# Side-chain changes in a minibinder for a DUF86 domain-containing protein

The target was a DUF86 domain-containing protein from Pseudomonadota.

Target sequence: MEKGSANDLMQEIIRLTAQLNVIADKVEAISPEAERLVMRRHIGNVMAALDENLYRPILKQYPELDPHR

Starting binder sequence: MSKREREIEKLKKALEERELILRDIRRSYLRKKRKKEKKLRKAKKKKKKSKKEIEELEEEIAELRQIFGVALNKARAIIHSIEEELEELEEEEQ

Predicted complex (target, then binder):
């Protein structure tokens, strides 16, 4: 993958990160509790997959694109 | 030294602290996951397998992943917010 494309993807991944946090906050307002717990599990899994499948592969190829490096 | 330059230095220090927190979140998760996975493998190899023990360990691993995902995503959003503030201040310095 070309570095310019990787940088463009990283910018969108960063925006997705922020949006997923908004979604997680809304999940905490779900009521009945049983549905909230299920959705909390799902959104947490999505967030873990974001790291594993998007952040890590890109940063392995281009460590200089790490936002906190 | 201007007030703006002092604020930039303060944000850079906060960023360094947050980056250490991010690293520790991942290291803690991987350490805890490995320990639970080892217990799970041992439980599956027992002659008298306990379905309850296996299911509890699998649930603990799933919960750990959920907690890790949420914690990591929040930490990254905070770091990104600090980086945006730094970019704005540094552009005004030019």
């Amino acid at each position: 993958m070309e570095k310019g494309s990787a940088n463009d993807l990283m910018q969108e991944i960063i925006r997705l990160t922020a949006q997923l946090n908004v979604i997680a906050d809304k999940v905490e307002a779900i009521s009945p509790e049983a549905e909230r717990l299920v959705m909390r599990r799902h959104i947490g899994n999505v967030m873990a997959a974001l790291d594993e499948n998007l952040y890590r592969p890109i940063l392995k190829q281009y460590p200089e694109l790490d936002p906190h490096r | 030294m201007s007030k703006r330059e002092r604020e930039i230095e303060k944000l850079k220090k906060a960023l360094e602290e947050r980056e250490l927190i991010l690293r520790d979140i991942r290291r803690s998760y991987l350490r805890k996951k490995r320990k639970k996975e080892k217990k799970l493998r041992k439980a599956k190899k027992k002659k008298k397998k306990s379905k309850k023990e296996i299911e509890e360990l699998e649930e603990e691993i799933a919960e750990l992943r959920q907690i890790f995902g949420v914690a990591l995503n929040k930490a990254r959003a905070i770091i990104h917010s600090i980086e945006e503030e730094l970019e704005e201040l540094e552009e005004e310095e030019q």

All structures and binding effects described here, however plausible, were computed rather than measured.

## 1. F68->Y

Adopting F68->Y was predicted to loosen the hold on the target greatly. F68, on the binder's second helix, had rested against target A48, whereas the tyrosine variant could not be placed reliably. The added hydroxyl may have been poorly accommodated beside a small nonpolar side chain.

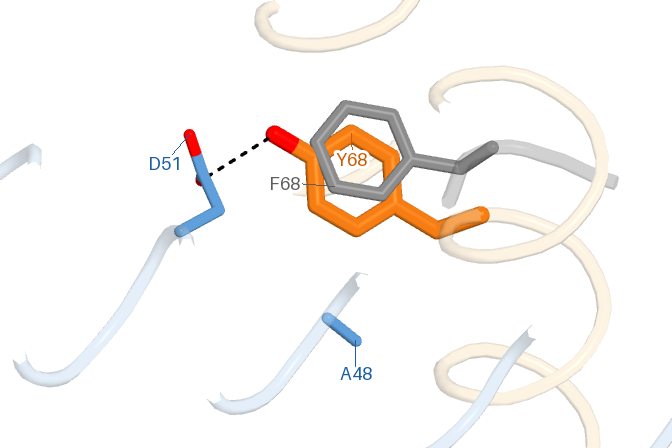
F68->Y near target A48 and D51, with the old side chain gray, the new one orange and target residues blue. Each close-up shows one of several predicted models, with close polar atoms joined by dashes; the description keeps to bonds found in a majority of the models.

## 2. E19->Y + R65->K + V70->R

The E19->Y + R65->K + V70->R variant looked, in prediction, like a far worse binder than the best design so far. Binder E19, on the first helix, had touched target H68, and V70 had lain against target M47. Binder R65 had engaged target N45, A48 and E52. No dependable complex emerged, and the loss could not be assigned to one change.

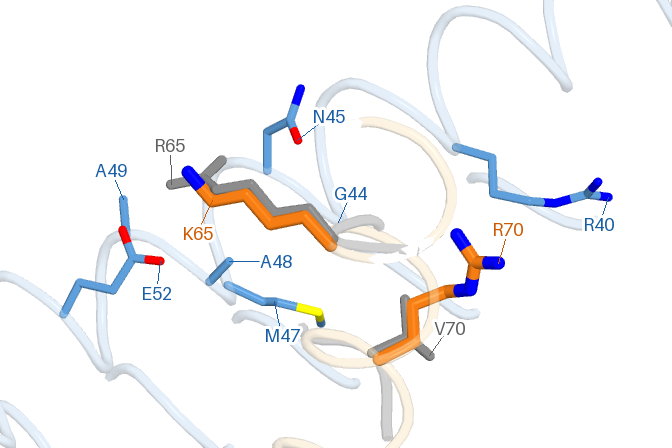
R65->K + V70->R laid onto the earlier pose, near target N45, M47, A48 and E52.

## 3. E59->A + R76->Y + A77->D

Upon E59->A + R76->Y + A77->D, the complex was predicted to form less readily. Binder E59 and R76 had made salt bridges to target R41 and D51, respectively, which neither replacement could reproduce. Binder A77 had only grazed target T17 and N21. The variant's placement was uncertain, as was each change's share.

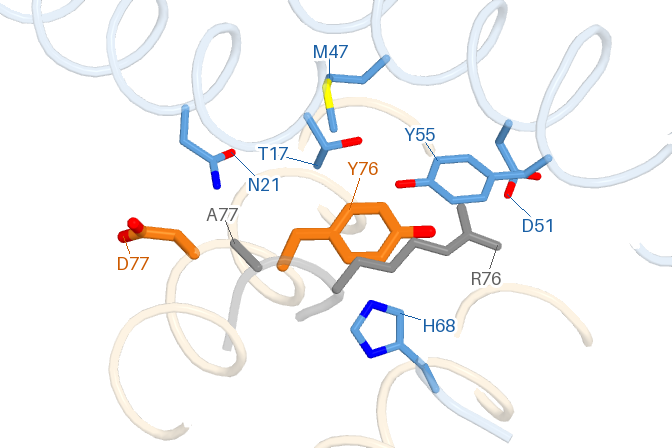
R76->Y + A77->D near target T17, N21, D51 and Y55.

## 4. R76->M

In the R76->M variant, the predicted interaction was greatly weakened, and no convincing arrangement was found. The binder's arginine had paired with target D51 and leaned on Y55, though close to the like-charged R56. Methionine offered a long chain without the charge, suggesting that the salt bridge outweighed any repulsion.

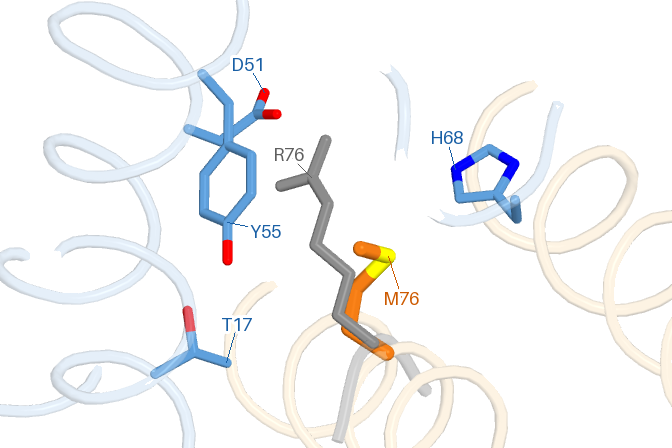
R76->M laid onto the earlier pose, near target D51 and Y55.

## 5. Q66->D

With Q66->D, the target was expected to be held far more weakly. Binder Q66 had lain against target R40 and R41, hydrogen-bonding to the latter. An acid might seem suited to these arginines, yet the variant had no trustworthy binding geometry. The contacts did not explain why.

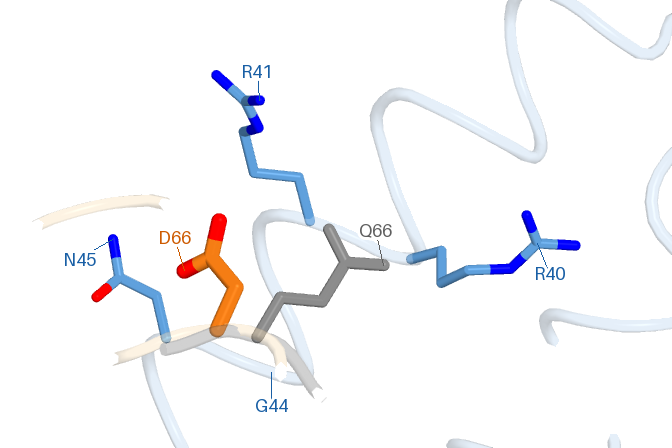
Q66->D near target R40, R41 and G44.

## 6. E59->I

The E59->I variant was modelled as a much poorer binder than the best design so far, with no well-defined position on the target. Isoleucine could not replace the salt bridge from binder E59 to target R41, so a negative charge probably mattered here.

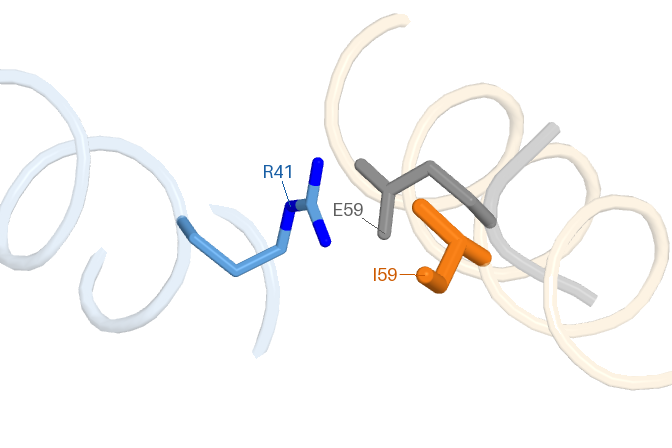
E59->I laid onto the earlier pose, near target R41.

## 7. N73->M

Upon N73->M, the computed complex formed far less readily, and its structure was uncertain. Binder N73 had hydrogen-bonded to target N21 and the backbone of T17 while touching M47. Methionine, longer and lacking an amide, presumably could not satisfy those polar partners.

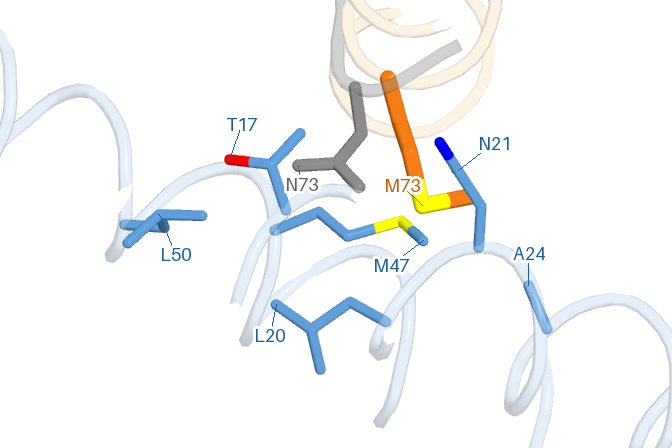
N73->M laid onto the earlier pose, near target T17, N21 and M47.

## 8. L22->I + E63->F + Q66->R

In the L22->I + E63->F + Q66->R variant, the modelled interaction was severely weakened. Binder L22 had touched target H68, and E63 had only brushed target R41. Arginine at binder position 66 would have brought positive charge toward target R40 and R41, but without a reliable complex, repulsion remained just one possible cause.

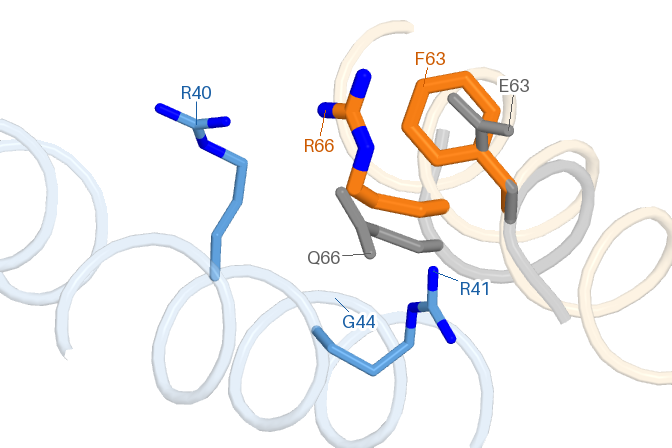
E63->F + Q66->R laid onto the earlier pose, near target R40 and R41.

## 9. R26->K + E63->Y + R65->T

Adopting R26->K + E63->Y + R65->T was predicted to weaken the grip on the target sharply. Binder R26 and R65 had formed salt bridges with target D51 and E52, respectively. Lysine kept the first charge, threonine removed the second, and tyrosine added bulk near target R41. No credible placement was available to separate these effects.

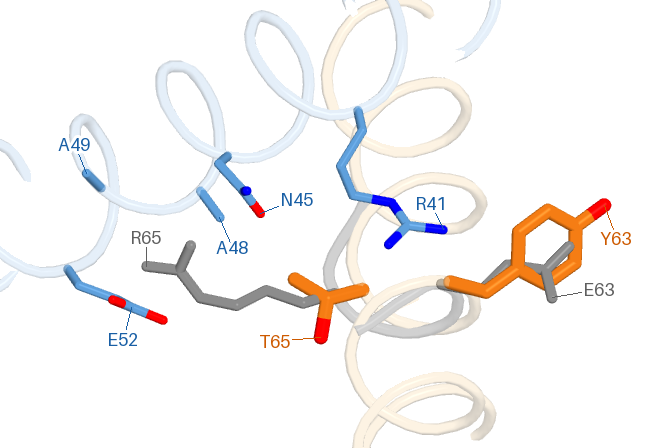
E63->Y + R65->T laid onto the earlier pose, near target R41, N45, A48 and E52.

## 10. Q66->H + L72->W + N73->D

The Q66->H + L72->W + N73->D variant looked like a far worse binder in prediction, and its orientation was unresolved. Rings replaced binder Q66, beside target R41, and binder L72, against target D51. Aspartate kept the shape of binder N73 but lacked its side-chain hydrogen-bond donor. Crowding or lost hydrogen bonding could have contributed.

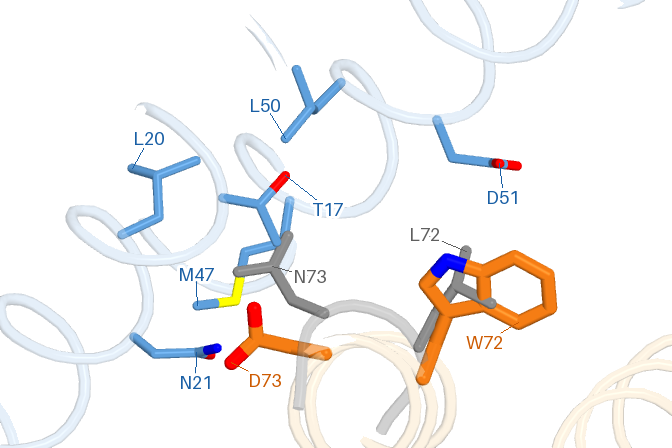
L72->W + N73->D laid onto the earlier pose, near target T17, N21, M47 and D51.

## 11. N73->G

Upon N73->G, the complex was expected to form less readily. Glycine lost the hydrogen bonds to target T17 and N21 and made only glancing contact with N21 and M47. Binder E59 also lost its salt bridge to target R41, and binder H80 left target I14. The asparagine thus appeared to help seat the whole helix.

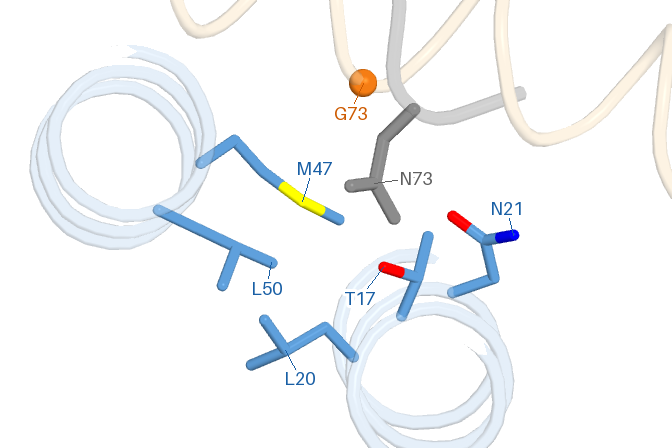
N73->G near target T17, N21 and M47.

## 12. Q66->A

In the Q66->A variant, the predicted interaction was greatly strengthened. Alanine gave up glutamine's hydrogen bond to target R41 and its contact with R40, settling against R41 and G44. Binder E63 gained a salt bridge to target R41.

A glycine leaves a helix surface open to close approach, and a methyl group probably fitted there better than the larger or charged residues tried. It may also have freed target R41 to pair with binder E63. This became the best design so far, and A66 was carried forward.

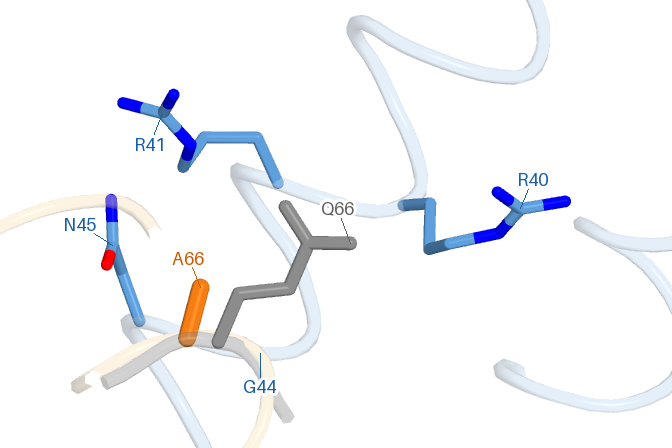
Q66->A near target R40, R41 and G44.

## 13. K12->E + R65->K + I79->K

With K12->E + R65->K + I79->K, the target was predicted to be held much more weakly. Binder K12 had made no lasting contact, R65 had engaged target A48 and E52, and I79 had touched target H68. The variant could not be positioned with confidence, leaving the cause open.

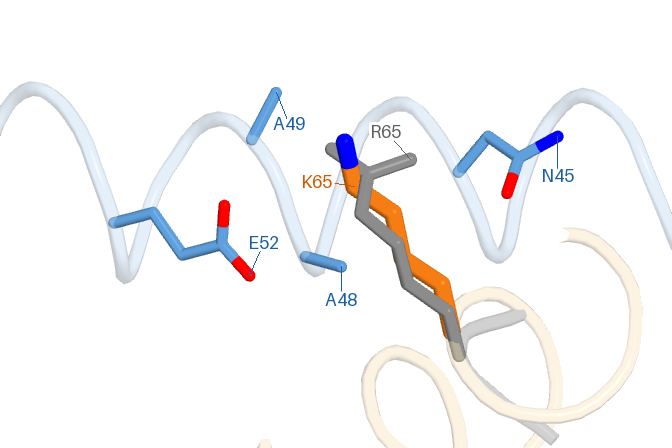
R65->K near target N45, A48 and E52.

## 14. R76->Y

The R76->Y variant was computed to be a far worse binder than the best design so far. Tyrosine abandoned target D51 and Y55 for T17, M47 and H68, while binder H80 gained contact with target T17. The new packing apparently did not repay the lost salt bridge, in keeping with the methionine result.

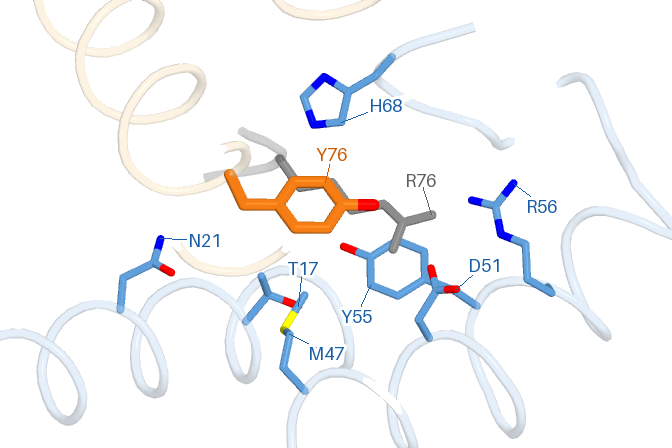
R76->Y near target T17, M47, D51, Y55 and H68.

## 15. L15->F + E19->F + R65->K

Upon L15->F + E19->F + R65->K, the modelled complex formed less readily. Binder L15 had scarcely reached target H68, whereas F15 lay against P67 and H68. Binder F19 still touched target H68 but lost glutamate's hydrogen bond to it. Binder K65 kept contact with target A48 but lacked the salt bridge to E52. The polar losses may together have outweighed the added packing.

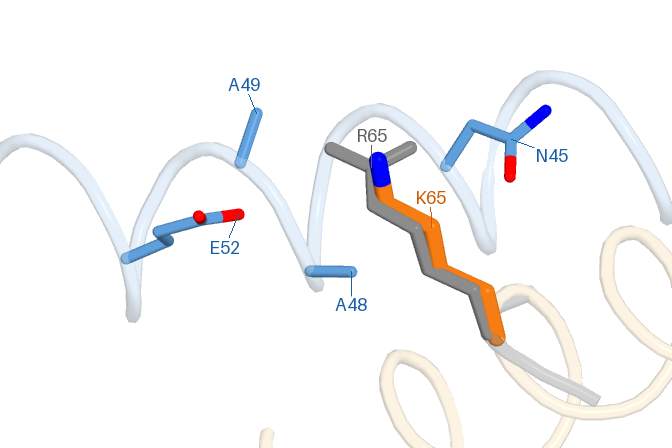
R65->K near target A48 and E52.

## 16. I79->K + H80->Y + L86->I

In the I79->K + H80->Y + L86->I variant, the predicted interaction was strengthened. Binder position 79 traded contact with target H68 for a salt bridge to D66. Binder Y80 kept histidine's contact with target I14 and also reached Y55 and P67, surfaces suited to a larger aromatic ring. Binder position 86 had no persistent contact before or after.

Binder E83 gained a hydrogen bond to the backbone of target H68, although binder E19 now lay near the like-charged target D66. No change could be credited alone, and I79->K had also appeared in variant 13. All three were carried forward in the new best design so far.

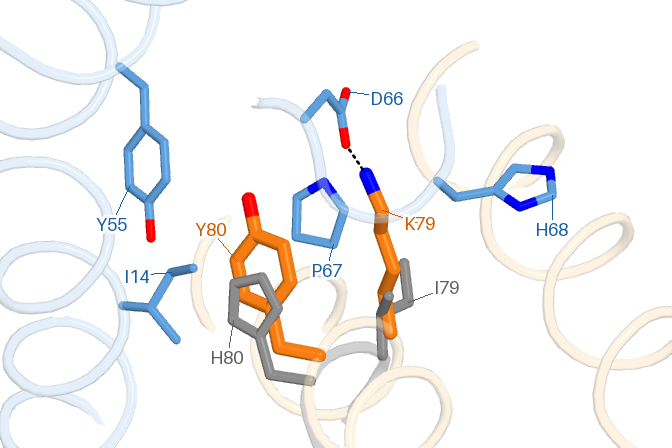
I79->K + H80->Y near target I14, Y55, D66 and P67.

## 17. L22->K + E59->D + R65->K

Adopting L22->K + E59->D + R65->K was expected to loosen the hold on the target. Binder L22 had by then no steady partner, and K22 gained a salt bridge to target D66. Binder D59 still paired with target R41, while K65 retained target A48 and E52. These contacts did not account for the decline.

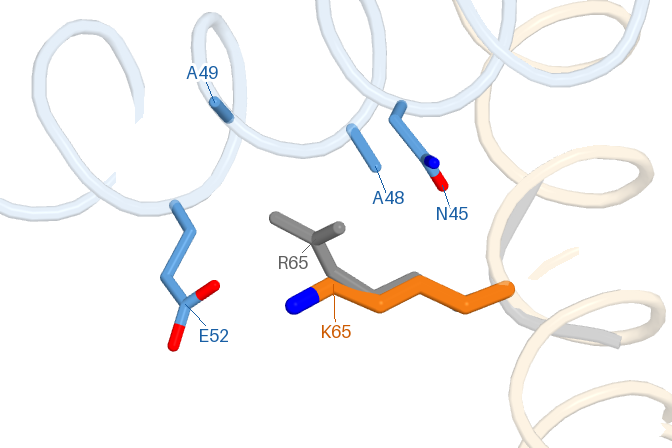
R65->K near target A48 and E52.

## 18. The final design and the target's preferences

The best design overall was variant 16, carrying Q66->A + I79->K + H80->Y + L86->I. Its interface was modelled confidently, and it was predicted to bind far better than the starting design.

Final binder sequence: MSKREREIEKLKKALEERELILRDIRRSYLRKKRKKEKKLRKAKKKKKKSKKEIEELEEEIAELRAIFGVALNKARAIKYSIEEEIEELEEEEQ

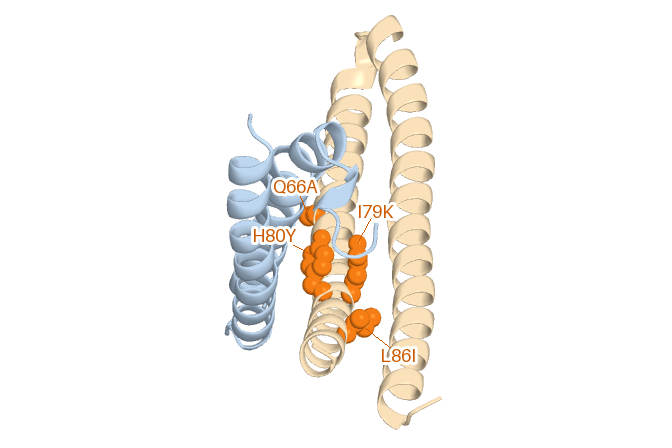
The final complex, with the target pale blue, the binder pale orange and side chains that differ from the start as orange spheres.

The predictions favored an interface carried mainly by the binder's second helix. Single changes gave the firmest guidance: small A66 against target R41 and G44, acidic E59 facing target R41, the amide of N73 bonding to target T17 and N21, and positive R76 paired with target D51. Phenylalanine was preferred to tyrosine at binder position 68, although it was not among the final contacts.

Less direct evidence supported binder E63 beside target R41, R26 beside target D51, and V70 and L72 against target M47 and D51. Binder K79 and aromatic Y80, meeting the target's D66–H68 loop, were favored as part of a combination. Arginine appeared the safer choice at binder position 65, since every variant replacing it fared worse, though always alongside other changes.

The predictions argued against aspartate and probably bulky residues at binder position 66, against removing the charges at 59 and 76, and against losing the amide at 73. Extra packing was generally a poor trade for an established salt bridge or hydrogen-bond network, except where a smaller side chain seemed to let the surfaces fit together better.